User: The target is a DUF736 domain-containing protein from Sphingopyxis, possibly just one domain of it.

Target sequence: MIIGTLTGSASHGFSGMIETVAYQAHITLESLPDFGGEDDPDWRILVGNPANEAEIGAGWNRTLAGHPYIEIMIDDPGLPAPLYAHLTQRLPDKRKYSIRWIRGDDGE

Starting nanobody: EVQLVESGGGLVQAGESLRLSCAASGSLYDVAENGWYRQPPGKQREGVAAIMNNGATYYAESVKGRFAISKANAKNTVYLQMNSLRPEDTAVYYCKVRDGFLDYWGQGTQVTVSS

Folding the sequences together gives this model.
């Protein structure tokens, strides 16, 4: 299920909208430095403007069958459970990424 | 094909300075991060400094105030200025470039700081 669209690149980061019935926000993915932690996130996810930003999640660069994507997790006190999604490039516009919601395992 | 070549390592006395350079060859298209890492003798490789595409810099706590990372985009070269060197800074220093979602590493340059 597509719940939004982001625009950007690895070098500039990403920004755009998540739009669900319960959650509508302009989010930004900001690249984090790789300081050698094995499962450290590659991205932090922010909501709000630069003067009053809030961190709401993290992202990890992944590859499936040679295709890169970003796995994101949004975890906010207003959510009943963490929201997981995959960011995948939507050609022909190389800067356009779809936010695809991933339903969690109900056994958690 | 991207290749990274470090230079500027060597043997120095405690308190002295060194400047490392990392020159990239080949075609880079979407550089997100340039970084410096080090591997001390008998220890795991650790991050030292990073410079992001927007110019933001990050440093390991042990080097803050002594080391400075910079980038010359016109030369495809990243520098690490290392001041007030200590024996514990002895390591092989590696540069890294993240281009798109791929990481490229140099072969390393030895820095030895004698007391």
């Amino acid at each position: 299920m597509i719940i939004g669209t982001l625009t950007g690149s690895a070098s500039h980061g990403f920004s755009g909208m998540i739009e669900t019935v319960a959650y509508q926000a302009h989010i930004t993915l900001e690249s984090l430095p790789d300081f050698g932690g094995e499962d450290d996130p590659d991205w932090r996810i922010l909501v709000g403007n630069p003067a009053n930003e809030a961190e709401i999640g993290a992202g990890w660069n992944r590859t499936l069958a040679g295709h890169p994507y970003i796995e994101i997790m949004i975890d906010d006190p207003g959510l009943p459970a963490p929201l997981y999604a995959h960011l995948t490039q939507r050609l022909p516009d190389k800067r356009k990424y779809s936010i695809r919601w991933i339903r969690g395992d109900d056994g958690e | 094909e991207v290749q990274l070549v470090e230079s500027g390592g060597g043997l120095v006395q405690a308190g002295e300075s060194l400047r490392l350079s990392c020159a990239a060859s080949g075609s880079l298209y979407d550089v997100a991060e340039n970084g410096w890492y080090r591997q001390p003798p008998g220890k795991q490789r650790e991050g030292v400094a990073a410079i992001m595409n927007n110019g933001a810099t990050y440093y390991a706590e042990s080097v803050k105030g002594r080391f400075a990372i910079s980038k010359a985009n016109a030369k495809n070269t990243v520098y690490l200025q290392m001041n007030s060197l200590r024996p514990e800074d002895t390591a092989v220093y590696y540069c890294k470039v993240r281009d798109g979602f791929l990481d490229y590493w140099g072969q390393g340059t030895q820095v030895t700081v004698s007391s």

Where is the site?

Model: It spans target loop residues A10, S11 and L32 to F35, plus strand residues including D42, N61, P68 and I70. Numbering is sequential along each chain, not an antibody scheme. All structures and binding effects here are computed, not measured, and may be mistaken.

User: What does D30P+N53S+R98K+F101Y do to the nanobody?

Model: Originally, D30 hydrogen-bonds to target A10 and S11, N53 to S11, R98 pairs with target D34 and D42, and F101 rests against target A10, N61, P68 and I70. Predicted affinity falls. Position 30's hydrogen bonds and the D42 and I70 contacts disappear, and any of these losses could contribute.

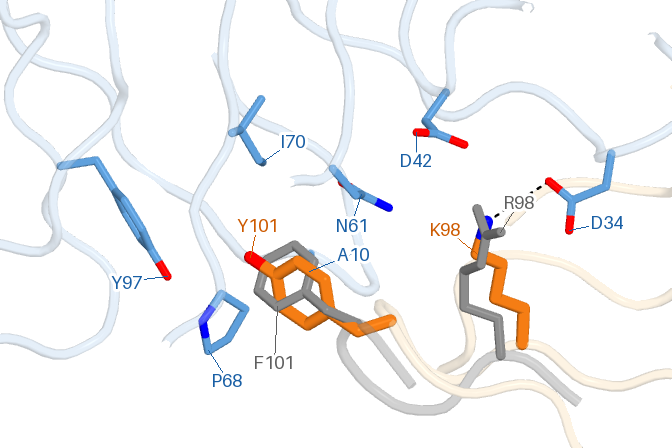
F101Y+R98K near target D34, D42 and I70, with old side chains gray, new ones orange and target residues blue. In every panel, a dashed line is a polar contact in that particular model; only those that persist from model to model count as bonds in the text.

User: And D30S alone?

Model: D30, in CDR1, bonds to the target backbone at A10 and S11. The variant is predicted to bind worse. Serine still bonds to S11 but loses both backbone bonds, perhaps because it is shorter.

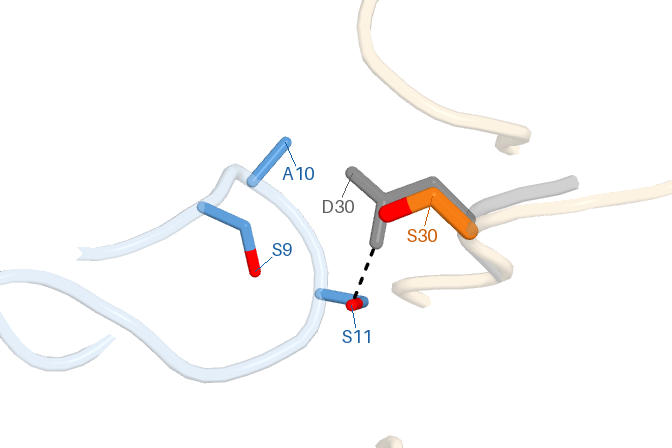
D30S beside target S9, A10 and S11.

User: What about Y59I+K96R+G100W+F101R?

Model: Y59 and G100 only graze the target, K96 pairs with target D34, and F101 covers the patch around target P68. This design is less likely to bind, by the model. R96 keeps the salt bridge and W100 reaches the patch, but R101 has no stable contact and binder R98 loses D34, which may outweigh the gains.

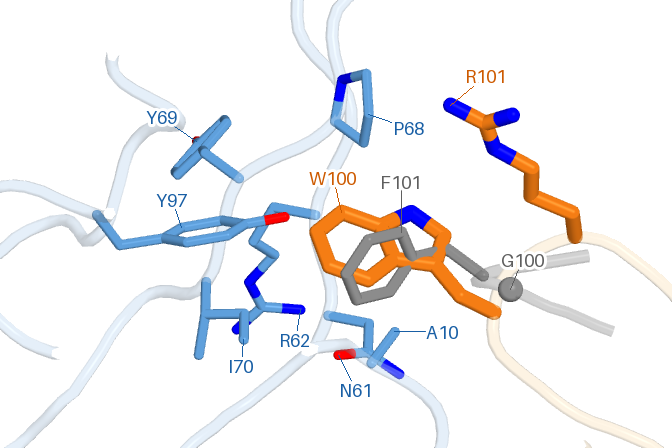
G100W+F101R near target A10, P68, Y69 and I70.

User: What happens with E33Q?

Model: E33, in CDR1, lies against target P33 and bonds to the backbone of D34. Predicted affinity rises, making this the baseline, the design that later steps build on. Glutamine keeps both contacts and adds a bond to target L32's backbone. Its amide can donate hydrogen bonds and removes a negative charge near D34, and both probably help.

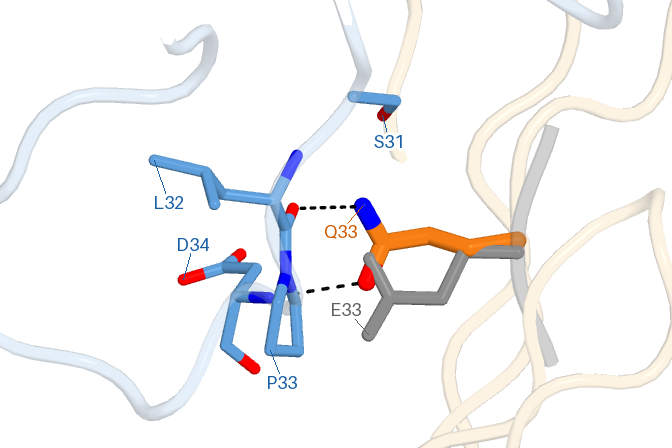
E33Q beside target L32, P33 and D34.

User: And Y29S+N53F+N54S+L102D?

Model: Of these, only N53 in CDR2 has a steady partner, target S11. The combination is predicted to bind better and becomes the baseline. F53 now lies against target H12, binder D30 gains packing and a backbone bond there, and binder D99 bonds to S11. Engaging H12 may explain the gain, though no single replacement can be credited.

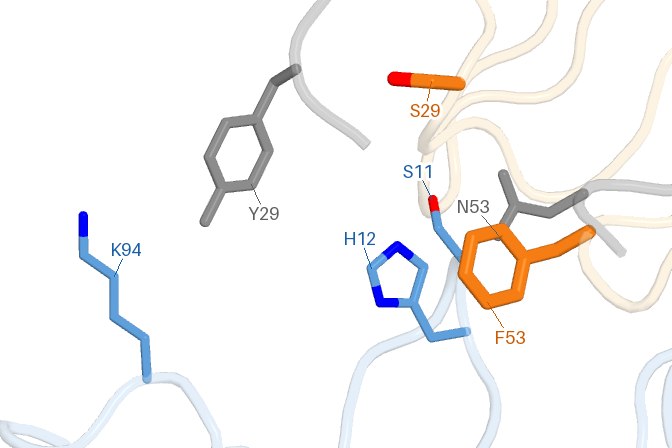
N53F+Y29S with target S11, H12 and K94.

User: How does F53Y compare?

Model: F53 contacts target H12. Predicted affinity is essentially unchanged, so phenylalanine stays. Tyrosine makes the same contact, suggesting its hydroxyl adds little.

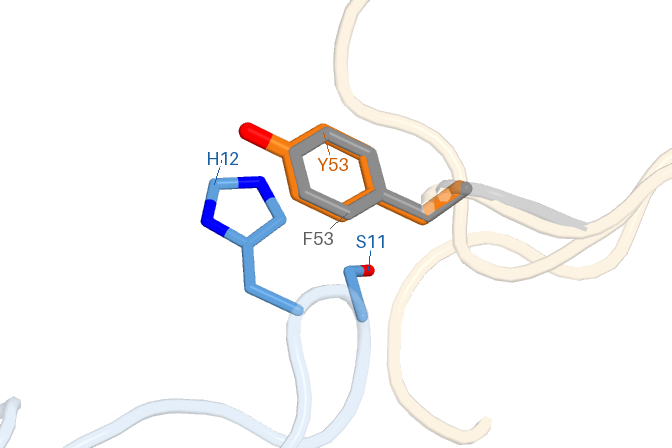
F53Y beside target S11 and H12.

User: What does G100I do?

Model: G100, in CDR3, bonds through its backbone to target S11. Predicted affinity falls sharply. Isoleucine touches target S9, A10 and F14 and bonds to N61 instead, while binder D30 shifts off target H12. The added bulk seems to displace the neighboring contacts.

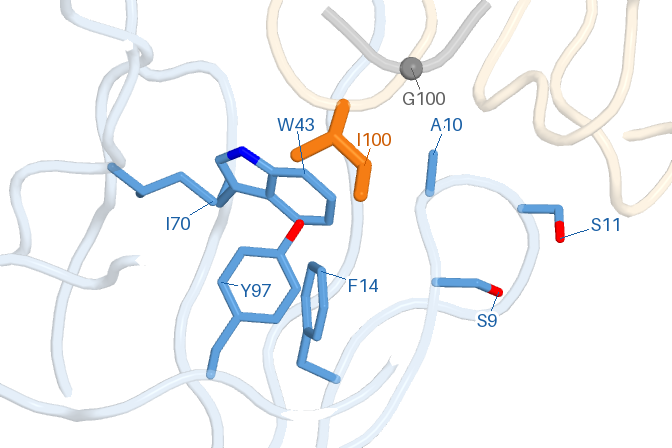
G100I among target S9, A10, S11 and F14.

User: And A32I+Q33E+F53N+D102L?

Model: A32 touches target S11, Q33 holds target L32 to D34, F53 meets target H12, and D102 has no regular partner. The variant is far less likely to bind, by the model. No reliable pose emerges, so contacts cannot separate the three reversions from the larger side chain at 32.

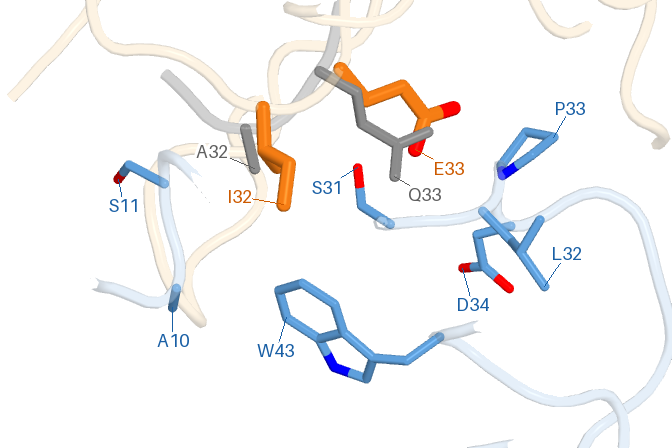
Q33E+A32I near target S11, L32, P33 and D34.

User: What about R98K+G100H+F101V+D103Y?

Model: In CDR3, R98 bridges target D34 and D42, G100 bonds to target S11, F101 covers the P68 patch, and D103 sits near the like-charged D34. This step is predicted to bind much worse. H100 keeps the backbone bond, but K98 forms neither salt bridge and V101 loses the patch, probably the main costs.

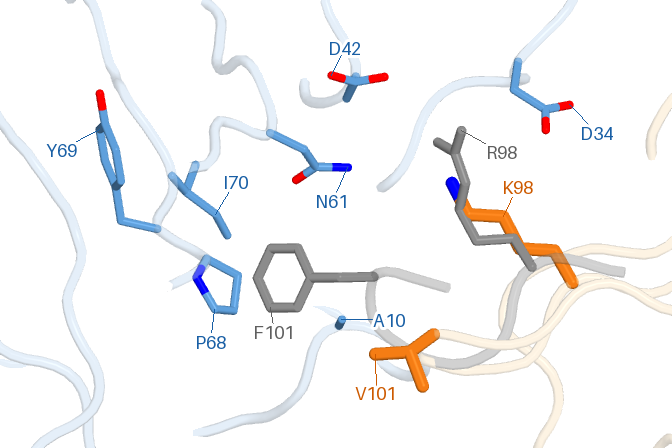
F101V+R98K near target D34, D42, N61 and P68.

User: And F101Y by itself?

Model: F101 contacts target A10, N61, P68 and I70. Predicted affinity falls. Tyrosine loses I70, and several contacts elsewhere go too, so its hydroxyl may fit poorly on this largely nonpolar surface.

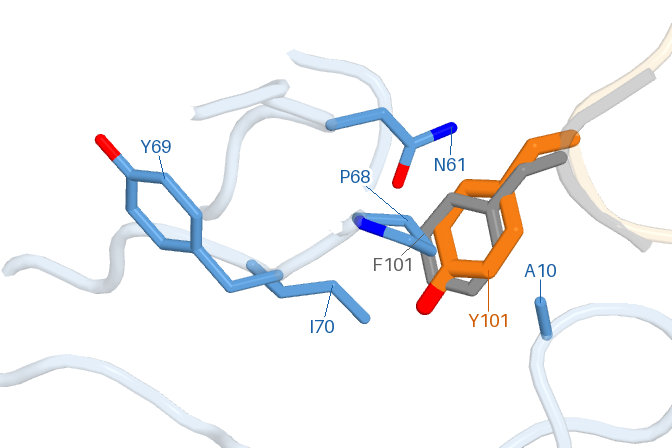
F101Y against target A10, N61, P68 and I70.

User: How does F53M+Y58R+G100L+D103N fare?

Model: F53 touches target H12, Y58 target P33 and F35, and G100 target S11, while D103 lies near target D34. Binding is predicted to be much worse. R58 keeps its partners, but M53 moves to S11 and L100 trades its S11 bond for target N61, lying against A10, F14 and W43. The resemblance to G100I suggests a similar displacement.

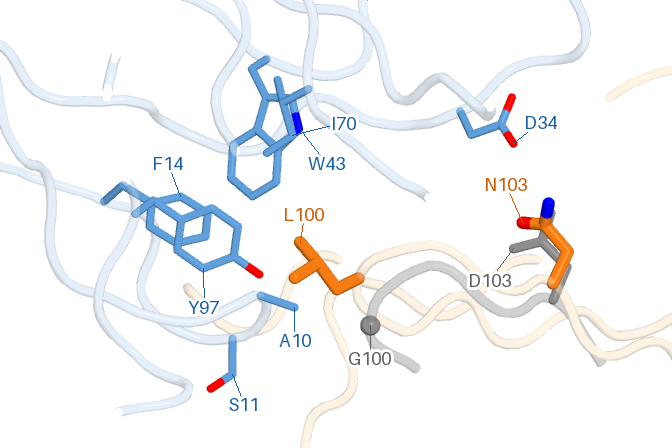
G100L+D103N near target A10, F14, D34 and W43.

User: What does G100Y give?

Model: It replaces the glycine bonded to target S11. Predicted affinity falls steeply. Tyrosine reaches target A10 and Y97, but the S11 bond and binder D30's hold on target H12 are lost, apparently a poor exchange.

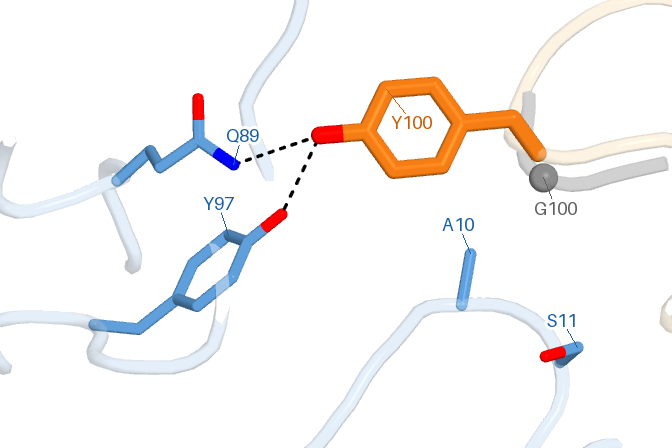
G100Y near target A10, S11 and Y97.

User: And D30Y+Y58W+F101Y+D103R?

Model: D30 holds target H12, Y58 touches target P33 and F35, F101 covers the P68 patch, and D103 neighbors target D34. By the model, binding becomes far less likely. There is no dependable pose to explain why, although F101Y was already unfavorable alone.

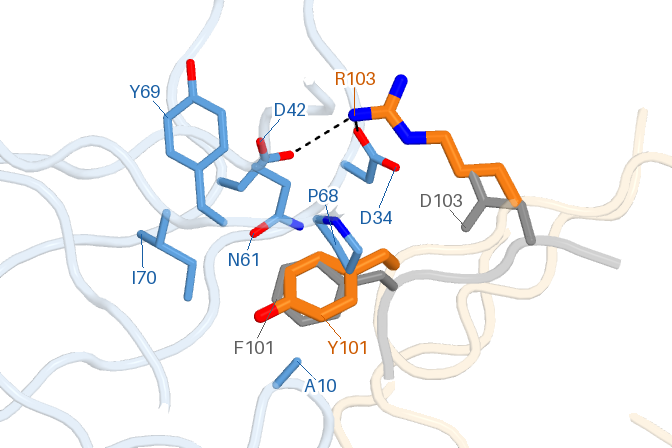
F101Y+D103R near target D34, D42, P68 and I70.

User: What about G100E?

Model: Glycine offers target S11 only its backbone. Predicted affinity holds about level, and the baseline keeps glycine. Glutamate preserves that bond and adds others to target S9, A10 and S11. A side chain thus seems tolerable if it maintains the S11 bond, though the cost of shedding water from a charge may cancel the extra bonds.

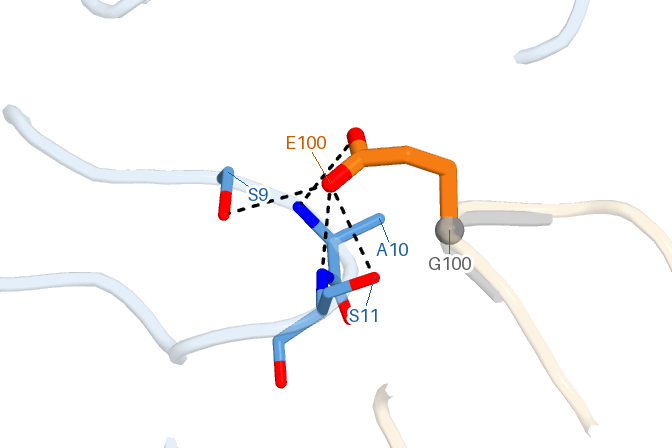
G100E beside target S9, A10 and S11.

User: And M52L+F53Y+R98S+F101V?

Model: M52 spans target S31 to P33, F53 meets target H12, R98 pairs with target D34 and D42, and F101 covers the P68 patch. The design is predicted to bind far worse. L52 retains only P33, Y53 keeps H12, and S98 and V101 make no lasting contact. Since F53Y alone was neutral, the other three probably account for the drop.

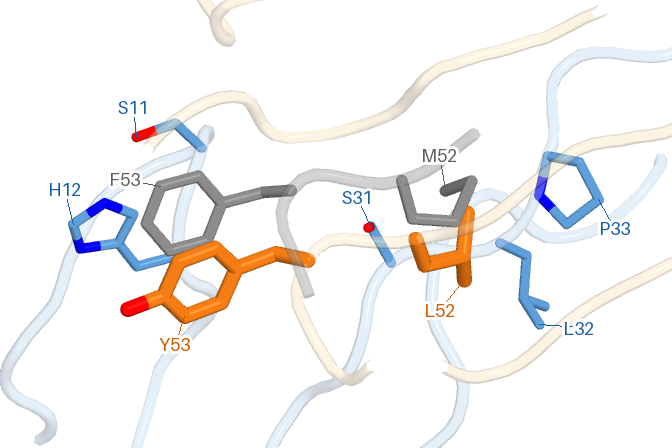
M52L+F53Y near target H12, S31, L32 and P33.

User: What happens with D30L+Y58E+K96E+R98F?

Model: D30 contacts target H12, Y58 target P33 and F35, and K96 and R98 both pair with target D34. Predicted affinity falls a long way, and the nanobody cannot be placed with confidence. Removing two positive charges and putting an acid near D34 is a plausible cause.

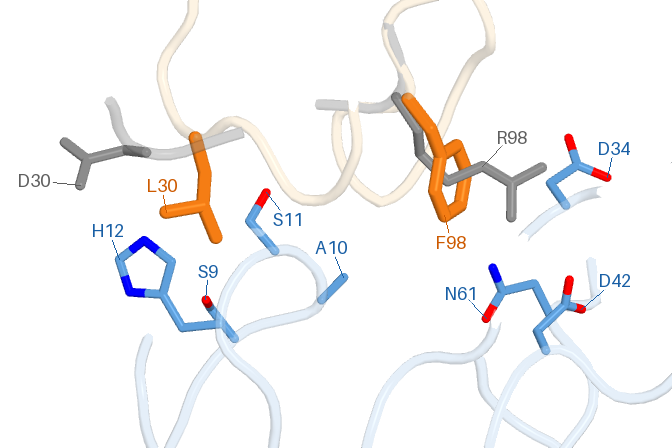
D30L+R98F, overlaid on the baseline's pose, near target H12, D34 and D42.

User: And A32K+Y58F+G100H+F101G?

Model: A32 and G100 contact target S11, Y58 lies on target P33 and F35, and F101 on the P68 patch. This variant is much less likely to bind, by the model. Its placement is uncertain, so losing the ring at 101 and crowding at 32 are only possible explanations.

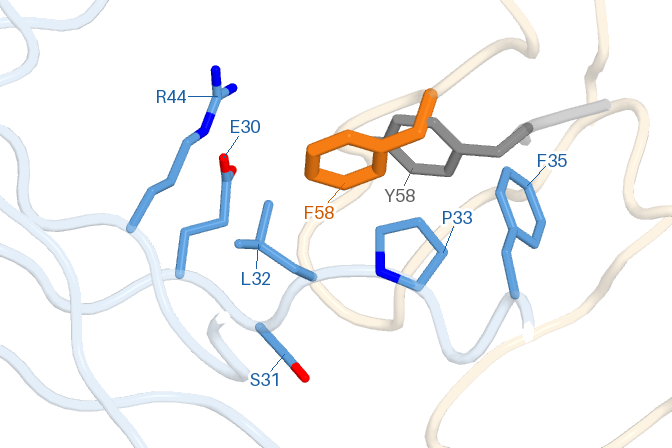
Y58F near target L32, P33 and F35.

User: Which design comes out best overall?

Model: The one carrying Y29S+E33Q+N53F+N54S+L102D. It is predicted to bind far better than the start, with a confidently modelled interface.

Final sequence: EVQLVESGGGLVQAGESLRLSCAASGSLSDVAQNGWYRQPPGKQREGVAAIMFSGATYYAESVKGRFAISKANAKNTVYLQMNSLRPEDTAVYYCKVRDGFDDYWGQGTQVTVSS

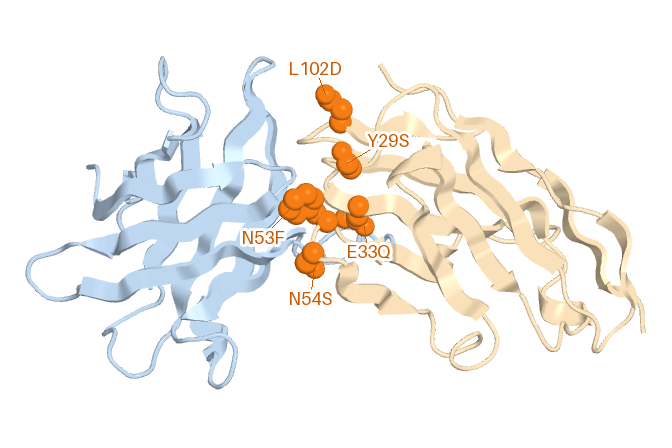
The final complex, target pale blue and nanobody pale orange, with side chains that differ from the start as orange spheres.

User: So what does this target want from a binder?

Model: The predictions favor positive charges, K96 and R98, facing the target's acidic D34 and D42, although neither was replaced alone. Along the target's L32 to F35 loop, they favor a neutral amide at binder position 33, with binder Y37, A50, M52 and Y58 supplying packing. The target's P68 patch prefers phenylalanine at 101, even over tyrosine.

Around target S11 and H12, the favored binder has aspartate at 30, phenylalanine or tyrosine at 53, and glycine or glutamate at 100. The predictions argue against bulky hydrophobic or aromatic side chains at 100, and against combinations that remove the salt bridges or the ring at 101.